User: The target is orotate phosphoribosyltransferase from Streptococcus pyogenes serotype M3.

Target sequence: MTLASQIATQLLDIKAVYLKPEDPFTWASGIKSPIYTDNRVTLSYPKTRDLIENGFVETIRAHFPEVEVIAGTATAGIPHGAIIADKMTLPFAYIRSKPKDHGAGNQIEGRVLKGQKMVIIEDLISTGGSVLDAAAAASREGADVLGVVAIFTYELPKASQNFKEAGIKLITLSNYTELIAVAKLQGYITNDGLHLLKKFKEDQVNWQQ

Starting minibinder: IEYELFEFKSENQYMILLFFKDGDDEYGLIFRVTEDDGDYTFEIDLYKNGIELAYYKLFIEKR

In silico complex, binder last:
């Protein structure tokens, strides 16, 4: 079982993720969605959390061996970033969603040196807008952002486009495709459910009218 | 044999998911091919009734 499958299994088991393709959720936008995600739940499950944090460390060492500082995005990325930095014996900082003062480059909490090689930690990638804003803020304050590592991505085409346009590398520990495959294999959904979930991946806006 | 096959494509990964039933037992197979910087990882994951039976991985450096 791959790391991505192991994490997807844990997300389903602890109910950090729900799949209801036949009885969908309605998001605030009014869009019908077969998936609900709250990855903050993982913080309350030590075994799942340990799998995730070890997965982050493994991924960072493989893809960003030159990393010098771990940064968590406020707020959900902060706990993971702190744990990862501790496991790797690296400096830790976190990035606020907004500047502390007017017009100031005051989005980094902690100390980051000019040119310091940074990996940014996030829990969930939807469109990537918030974490890419954080990456831009870190760069303006002098960091050399190597990339972003997150627990999970919906695999939205818009996210792929946004990261490509920003020139920021994204790696996720798991993703929507692995999640729905594991969900079917482990009996969380039926074949019909899997067809509906695949359709959602193809067109989130028009899924289920 | 009653089976169902699903295909998933992304920028760097191709996945085939195959299911079939034999009586009360359901078997599943995941094929993954992942491309990373010119290298390929091939993975096979086999399941019976939601329990992993076997996992195989082959890494191929294309240089």
């Amino acid at each position: 079982m791959t790391l991505a499958s192991q994490i997807a299994t844990q997300l389903l088991d602890i109910k950090a993720v729900y799949l209801k393709p036949e009885d969908p959720f309605t998001w605030a936008s009014g869009i019908k969605s077969p998936i609900y995600t709250d990855n903050r739940v993982t913080l309350s499950y030590p075994k799942t959390r340990d799998l995730i944090e070890n997965g982050f460390v493994e991924t960072i060492r493989a893809h960003f061996p030159e990393v010098e500082v771990i940064a968590g995005t406020a707020t959900a990325g902060i706990p993971h970033g702190a744990i990862i930095a501790d496991k790797m014996t690296l400096p830790f900082a976190y990035i606020r969603s907004k500047p502390k003062d007017h017009g100031a480059g005051n989005q980094i909490e902690g100390r980051v040196l000019k040119g310091q090689k940074m990996v940014i930690i996030e829990d969930l990638i939807s469109t990537g807008g918030s974490v890419l804003d954080a990456a831009a803020a870190a760069s303006r304050e002098g960091a050399d952002v190597l990339g972003v590592v997150a627990i999970f991505t919906y695999e939205l085409p818009k996210a792929s486009q946004n990261f490509k346009e920003a020139g920021i590398k994204l790696i996720t520990l798991s993703n929507y495709t692995e999640l729905i495959a594991v969900a079917k294999l482990q009996g969380y959904i039926t074949n019909d459910g899997l067809h509906l979930l695949k359709k959602f991946k193809e067109d989130q806006v028009n899924w289920q009218q | 044999i009653e089976y169902e096959l699903f295909e998933f494509k992304s920028e760097n990964q191709y996945m085939i998911l195959l299911f079939f039933k034999d009586g009360d037992d359901e078997y599943g197979l995941i094929f993954r091919v992942t491309e990373d910087d010119g290298d390929y990882t091939f993975e096979i994951d086999l399941y019976k009734n939601g329990i992993e039976l076997a996992y195989y991985k082959l890494f191929i450096e294309k240089r």

Reply: Every structure and change in binding discussed here is a computed prediction, not a laboratory measurement.

User: In the binder, Phe6 on strand 1 rests against the target's Leu194 and His195, and Tyr47 on strand 4 against its Met1 and Leu185. What's the likely effect of p.Phe6Asp/p.Tyr47Leu?

Reply: Likely a large loss in binding, so the starting sequence remains the working design. No reliable bound arrangement emerges. A carboxylate probably suits the hydrophobic Leu194 poorly, though either swap could be responsible.

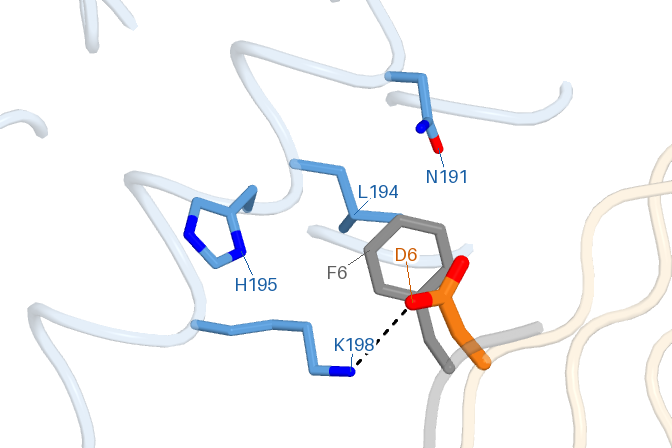
The p.Phe6Asp swap near target Leu194 and His195, with the old side chain gray, the new one orange and target residues blue. Dashes in these pictures mark polar contacts in a single prediction; the text goes by what most predictions agree on, which may be fewer bonds.

User: Binder Gln13 on strand 2 grazes target Glu178, while Leu58 on strand 5 has no lasting target contact. Is p.Gln13Glu/p.Leu58Lys deleterious to binding?

Reply: Yes, it is predicted to be deleterious and is dropped. Glu13 sits near the target's Glu155 and Glu178, suggesting repulsion between like charges. Elsewhere, binder Glu11 gains a salt bridge, but Glu4 loses its hydrogen bonds.

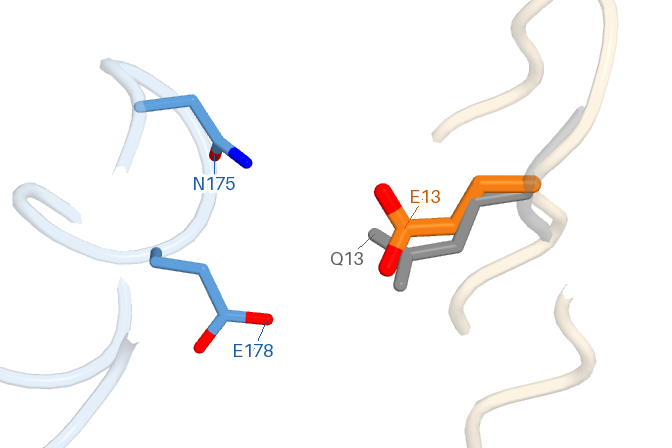
The p.Gln13Glu swap with target Asn175 and Glu178.

User: Binder Phe6 lies against target Leu194 and His195, and the binder's loop residue Asn49 has no steady partner. Is p.Phe6Val/p.Asn49Met an improvement or a regression?

Reply: A predicted regression, so the working design stands. Val6 meets target Leu194 and Lys198 but not His195, and Met49 stays unengaged. Binder Glu26 also loses its salt bridge to target Lys184. Valine may be too small to replace the ring.

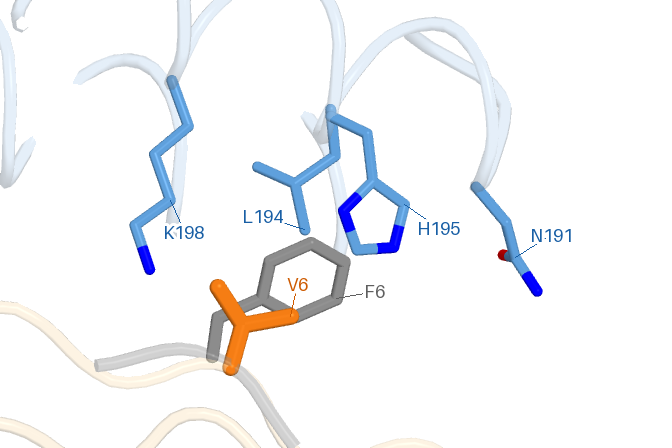
The p.Phe6Val swap with target Leu194, His195 and Lys198.

User: Binder Glu4 on strand 1 hydrogen-bonds to target Asn191 and His195, and Glu43 on strand 4 brushes target Thr2. Does p.Glu4Asp/p.Glu43Tyr weaken or strengthen binding?

Reply: Neither; predicted binding is steady, and the candidate is not kept. The shorter Asp4 bonds only to Asn191, while Tyr43 settles against Thr2. A loss at one site may offset a gain at the other.

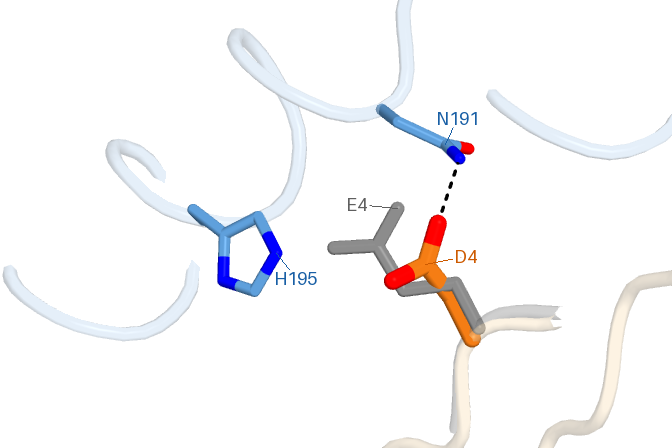
The p.Glu4Asp swap with target Asn191 and His195.

User: The binder's loop residue Glu11 hydrogen-bonds to target Ser160. On strand 4, Glu43 skims target Thr2, and Glu45 skims both Met1 and Thr2. If built, would p.Glu11Asp/p.Glu43Tyr/p.Asp45Glu beat the working design? Position 45 makes those faint contacts as the original Asp45, too.

Reply: Most likely, yes, and it becomes the working design. Tyr43 lies against Thr2, Asp11 only grazes Ser160, and Glu45 remains peripheral. The ring may help by covering the target's N-terminus, but it also appears in the previous, neutral candidate, so no single swap earns the credit.

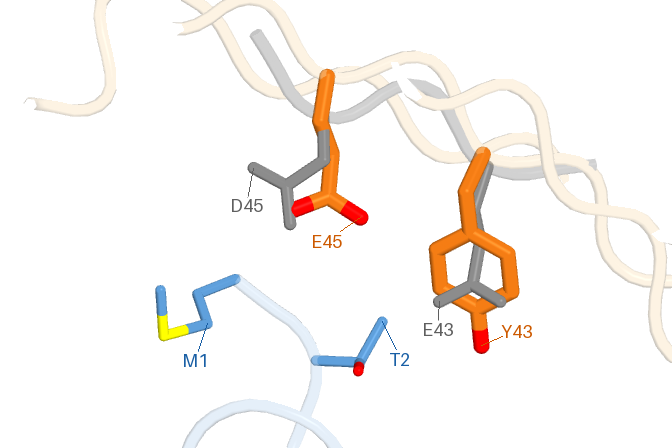
The p.Glu43Tyr/p.Asp45Glu swaps with target Met1 and Thr2.

User: Binder Phe6 contacts target Leu194 and His195, and Met15 on strand 2 contacts target Thr177. What's the likely effect of p.Phe6Asp/p.Met15Thr?

Reply: Likely a large loss in binding, and neither swap is kept. The binder cannot be placed with confidence. This now holds for both candidates carrying Asp6, which points to the lost ring without clearing Thr15.

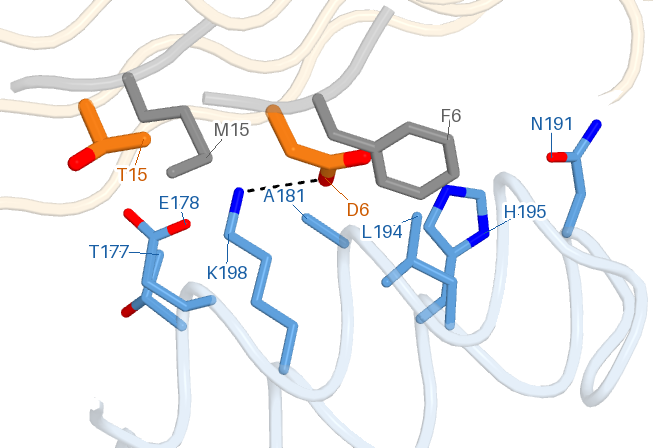
The p.Phe6Asp/p.Met15Thr swaps with target Thr177, Ala181, Leu194 and His195.

User: Binder Lys9 on strand 1 just reaches target Lys201, and Gly28 on strand 3 just reaches target Leu185. Is p.Lys9Glu/p.Gly28Leu deleterious?

Reply: Yes, severely so in the prediction, and it is set aside. Glu9 makes a backbone hydrogen bond to Lys201. Leu28 presses against Leu185, but binder Phe19 and Ile30 lose that residue, and Glu26 loses its salt bridge. The added bulk plausibly crowds out neighbors that already fit.

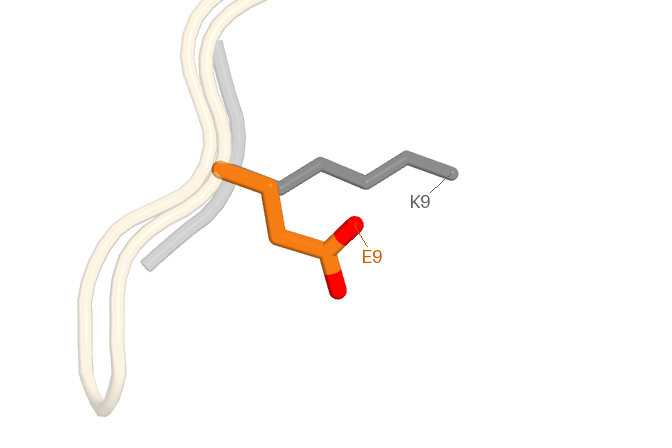
The p.Lys9Glu swap, with no target residue near enough to draw.

User: Binder Phe19 on strand 2 sits against target Lys184 and Leu185, and Glu52 on strand 5 hydrogen-bonds to the backbone of target Met1. Is p.Phe19Trp/p.Glu52Ile an improvement or a regression?

Reply: Neither; it is predicted to perform on par, so nothing is carried forward. Trp19 touches target Lys184 and Asn191, while Ile52 trades the hydrogen bond for nonpolar contact with Met1. These look like roughly even exchanges.

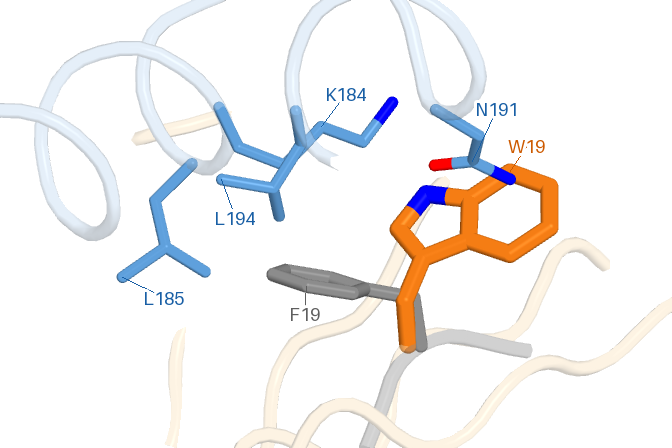
The p.Phe19Trp swap with target Lys184, Leu185 and Asn191.

User: Binder Phe6 covers target Leu194 and His195, while Gln13 lightly touches target Thr177 and Glu178. Does p.Phe6Ala/p.Gln13Lys weaken or strengthen binding?

Reply: It greatly weakens predicted binding and is dropped. Ala6 scarcely reaches target Leu194 and Lys198, and Lys13 only brushes target Asn175, forming no salt bridge. Alanine adds no charge, so simply losing bulk at position 6 may be costly.

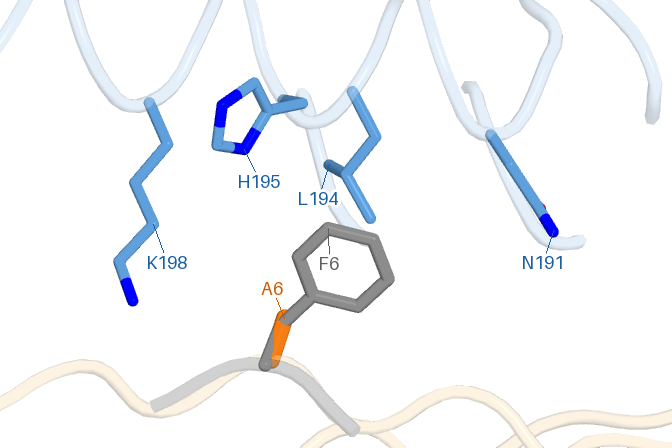
The p.Phe6Ala swap with target Leu194, His195 and Lys198.

User: Binder Glu4 touches target Asn191 and hydrogen-bonds to His195. Leu17 on strand 2 meets target Ala181, and Ile60 on strand 5 has no steady partner. Would p.Glu4Asp/p.Leu17Met/p.Ile60Val beat the working design?

Reply: Probably not; it is expected to fall short and is not kept. Asp4 bonds to Asn191 instead of His195, Met17 retains Ala181, and Val60 stays uninvolved. Binder Met15, Ile30 and Arg32 each lose a contact, so the sheet may sit less snugly, though the responsible swap is unclear.

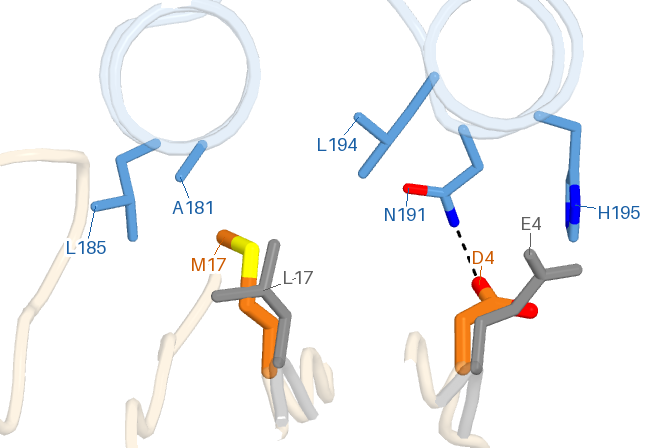
The p.Glu4Asp/p.Leu17Met swaps with target Ala181, Asn191 and His195.

User: Binder Phe6 meets target Leu194 and His195, and Phe19 meets target Lys184 and Leu185. Arg32 on strand 3 hydrogen-bonds to target Ser5 and forms a salt bridge with Glu178. What's the likely effect of p.Phe6Val/p.Phe19Asp/p.Arg32Leu?

Reply: Likely a large loss in binding, leaving the working design unchanged. No credible complex is predicted. Removing two aromatic rings and a charge pair probably strips away too much, but their shares cannot be separated.

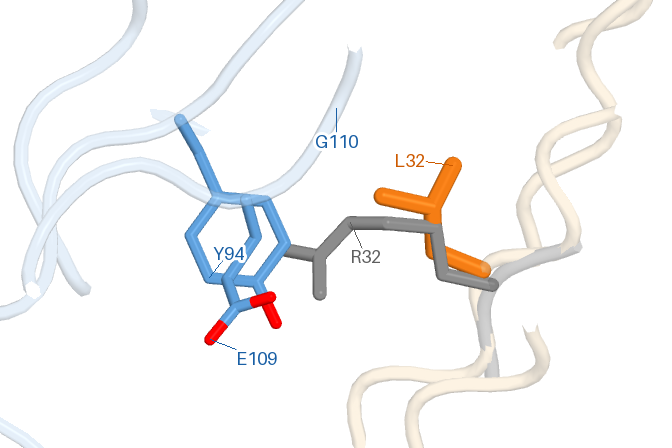
The p.Arg32Leu swap, with the old binder overlaid on the new pose and target Tyr94, Glu109 and Gly110 drawn.

User: The binder's loop residue Ser10 has no stable contact, and Glu45 grazes target Met1 and Thr2. Is p.Ser10Arg/p.Glu45Tyr deleterious?

Reply: Yes, it is predicted to be strongly deleterious and is discarded. Arg10 gains a salt bridge to target Glu155 and a hydrogen bond to Asn175, while Tyr45 stays marginal. However, binder Met15, Arg32 and Tyr43 lose target Thr177, Ser5 and Thr2, respectively. Attractive new contacts may come at the price of established ones.

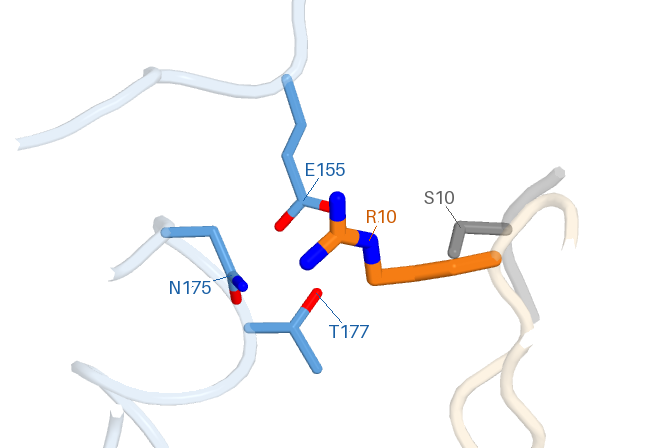
The p.Ser10Arg swap with target Glu155, Asn175 and Thr177.

User: Binder Gln13 skims target Thr177 and Glu178, and Thr34 on strand 3 has no lasting partner. Is p.Gln13Leu/p.Thr34Ile an improvement or a regression?

Reply: A slight predicted improvement, and both swaps enter the working design. Leu13 rests on Thr177, while Ile34 makes no steady contact. Binder Met15 gains target Ala181, and Ser10 gains hydrogen bonds to target Glu155 and Lys201. Leucine may suit the threonine's methyl group without adding charge, although Ile34 could contribute indirectly.

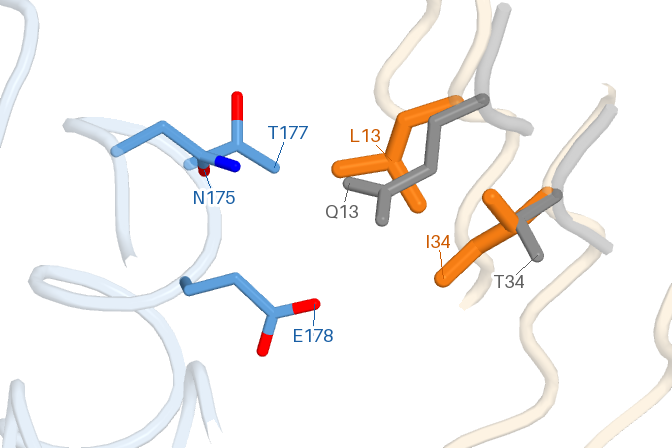
The p.Gln13Leu/p.Thr34Ile swaps with target Asn175, Thr177 and Glu178.

User: On binder strand 1, Glu4 touches target Asn191, and Phe8 nestles among target Thr177, Ile180 and Lys198. Does p.Glu4Thr/p.Phe8Asn weaken or strengthen binding?

Reply: It sharply weakens computed binding, so the working design stays. Thr4 hardly reaches Asn191, and Asn8 keeps only Thr177. A small polar amide probably cannot cover Ile180 and the hydrocarbon stem of Lys198 as the ring does, though Thr4 may share the blame.

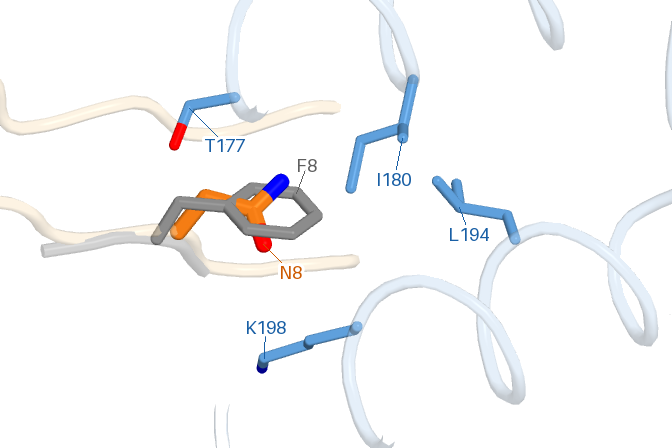
The p.Phe8Asn swap with target Thr177, Ile180 and Lys198.

User: Binder Phe8 has those same partners, Glu45 brushes target Met1 and Thr2, and Glu52 touches Met1 and bonds to its backbone. If built, would p.Phe8Asp/p.Glu45Val/p.Glu52Tyr beat the working design?

Reply: Probably not; it is expected to fall far short and is dropped. Its placement is too uncertain to assign contacts. Putting a charge in the largely nonpolar site of Phe8 is a plausible cause, consistent with the Asn8 candidate.

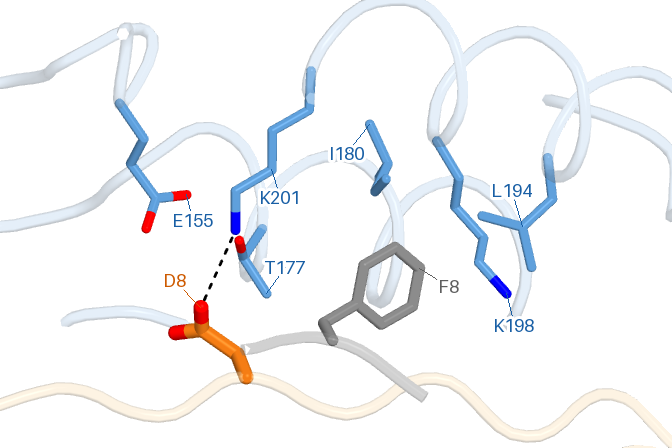
The p.Phe8Asp swap with target Thr177, Ile180, Leu194 and Lys198.

User: Binder Leu13 contacts target Thr177, Phe19 contacts target Lys184 and Leu185, and the loop's Gly50 grazes target Leu185 and Gln186. What's the likely effect of p.Leu13Tyr/p.Phe19Trp/p.Gly50Tyr?

Reply: Likely a loss in binding, so it is not adopted. Tyr13 adds a hydrogen bond to target Glu178, Trp19 meets target Lys184 and Asn191, and Tyr50 lies along target Leu185 to Gly187. Yet binder Lys9 and Ser10 lose their hydrogen bonds. The larger rings together may shift the binder, since Trp19 is tolerated in an earlier candidate.

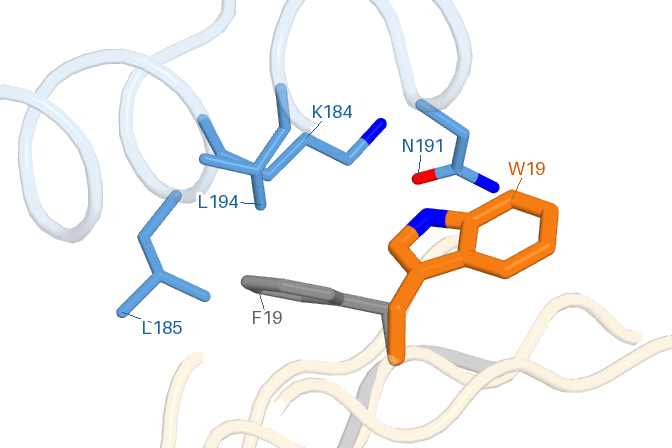
The p.Phe19Trp swap with target Lys184, Leu185, Asn191 and Leu194.

User: Neither Leu58 nor Ile60 on binder strand 5 touches the target consistently. Is p.Leu58Lys/p.Ile60Val deleterious?

Reply: No; it is predicted to be slightly advantageous and becomes the working design. Neither new residue engages the target, so contacts do not explain the gain. Each swap appears earlier in a poorer candidate, hinting that the accompanying swaps cause those losses.

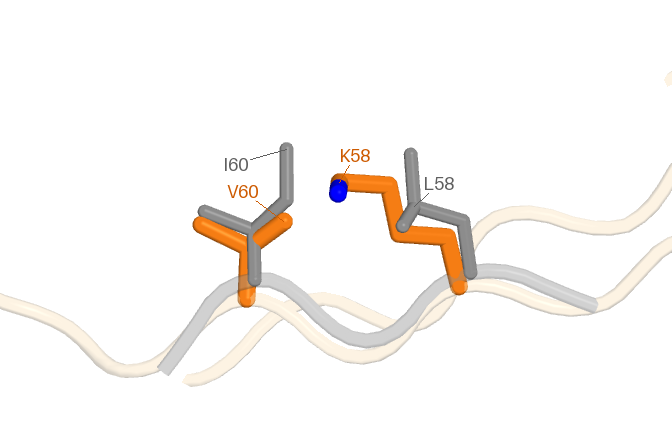
The p.Leu58Lys/p.Ile60Val swaps, with no target residue near enough to draw.

User: Which design is best overall, and what does this target want from a binder?

Reply: The best carries p.Glu11Asp/p.Gln13Leu/p.Thr34Ile/p.Glu43Tyr/p.Asp45Glu/p.Leu58Lys/p.Ile60Val. It has a confidently modelled interface and is predicted to bind far better than the start.

Final sequence: IEYELFEFKSDNLYMILLFFKDGDDEYGLIFRVIEDDGDYTFYIELYKNGIELAYYKKFVEKR

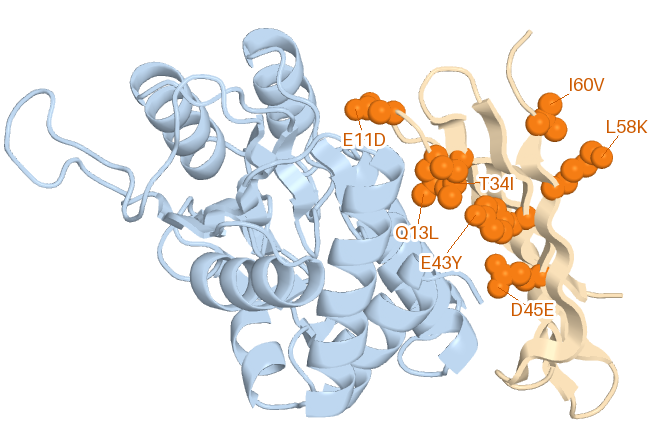
The whole final complex, with the target pale blue, the binder pale orange and side chains that differ from the start as orange spheres.

The predictions favor a hydrophobic sheet face laid against the target's helices. Binder Phe6 covers target Leu194 and His195, and Phe8 covers target Thr177, Ile180 and Lys198. Every candidate replacing either ring fares worse, though always alongside other swaps. Nonpolar binder residues Leu13, Met15, Leu17, Phe19 and Ile30 extend this face over target Thr177, Ala181, Lys184 and Leu185, while binder tyrosines 43, 47 and 55 cover the target's N-terminus.

Around that face, the favored design has complementary charges: binder Glu26, Arg32 and Asp36 pair with target Lys184, Glu178 and Lys169, respectively. Its small polar loop residues, Ser10 and Asp11, supply hydrogen bonds.

The predictions argue against small or charged residues at binder positions 6 and 8, and against an acid at 13 beside the target's glutamates. They also suggest caution with bulk at 10, 28 and 50, where new contacts coincide with the loss of existing ones.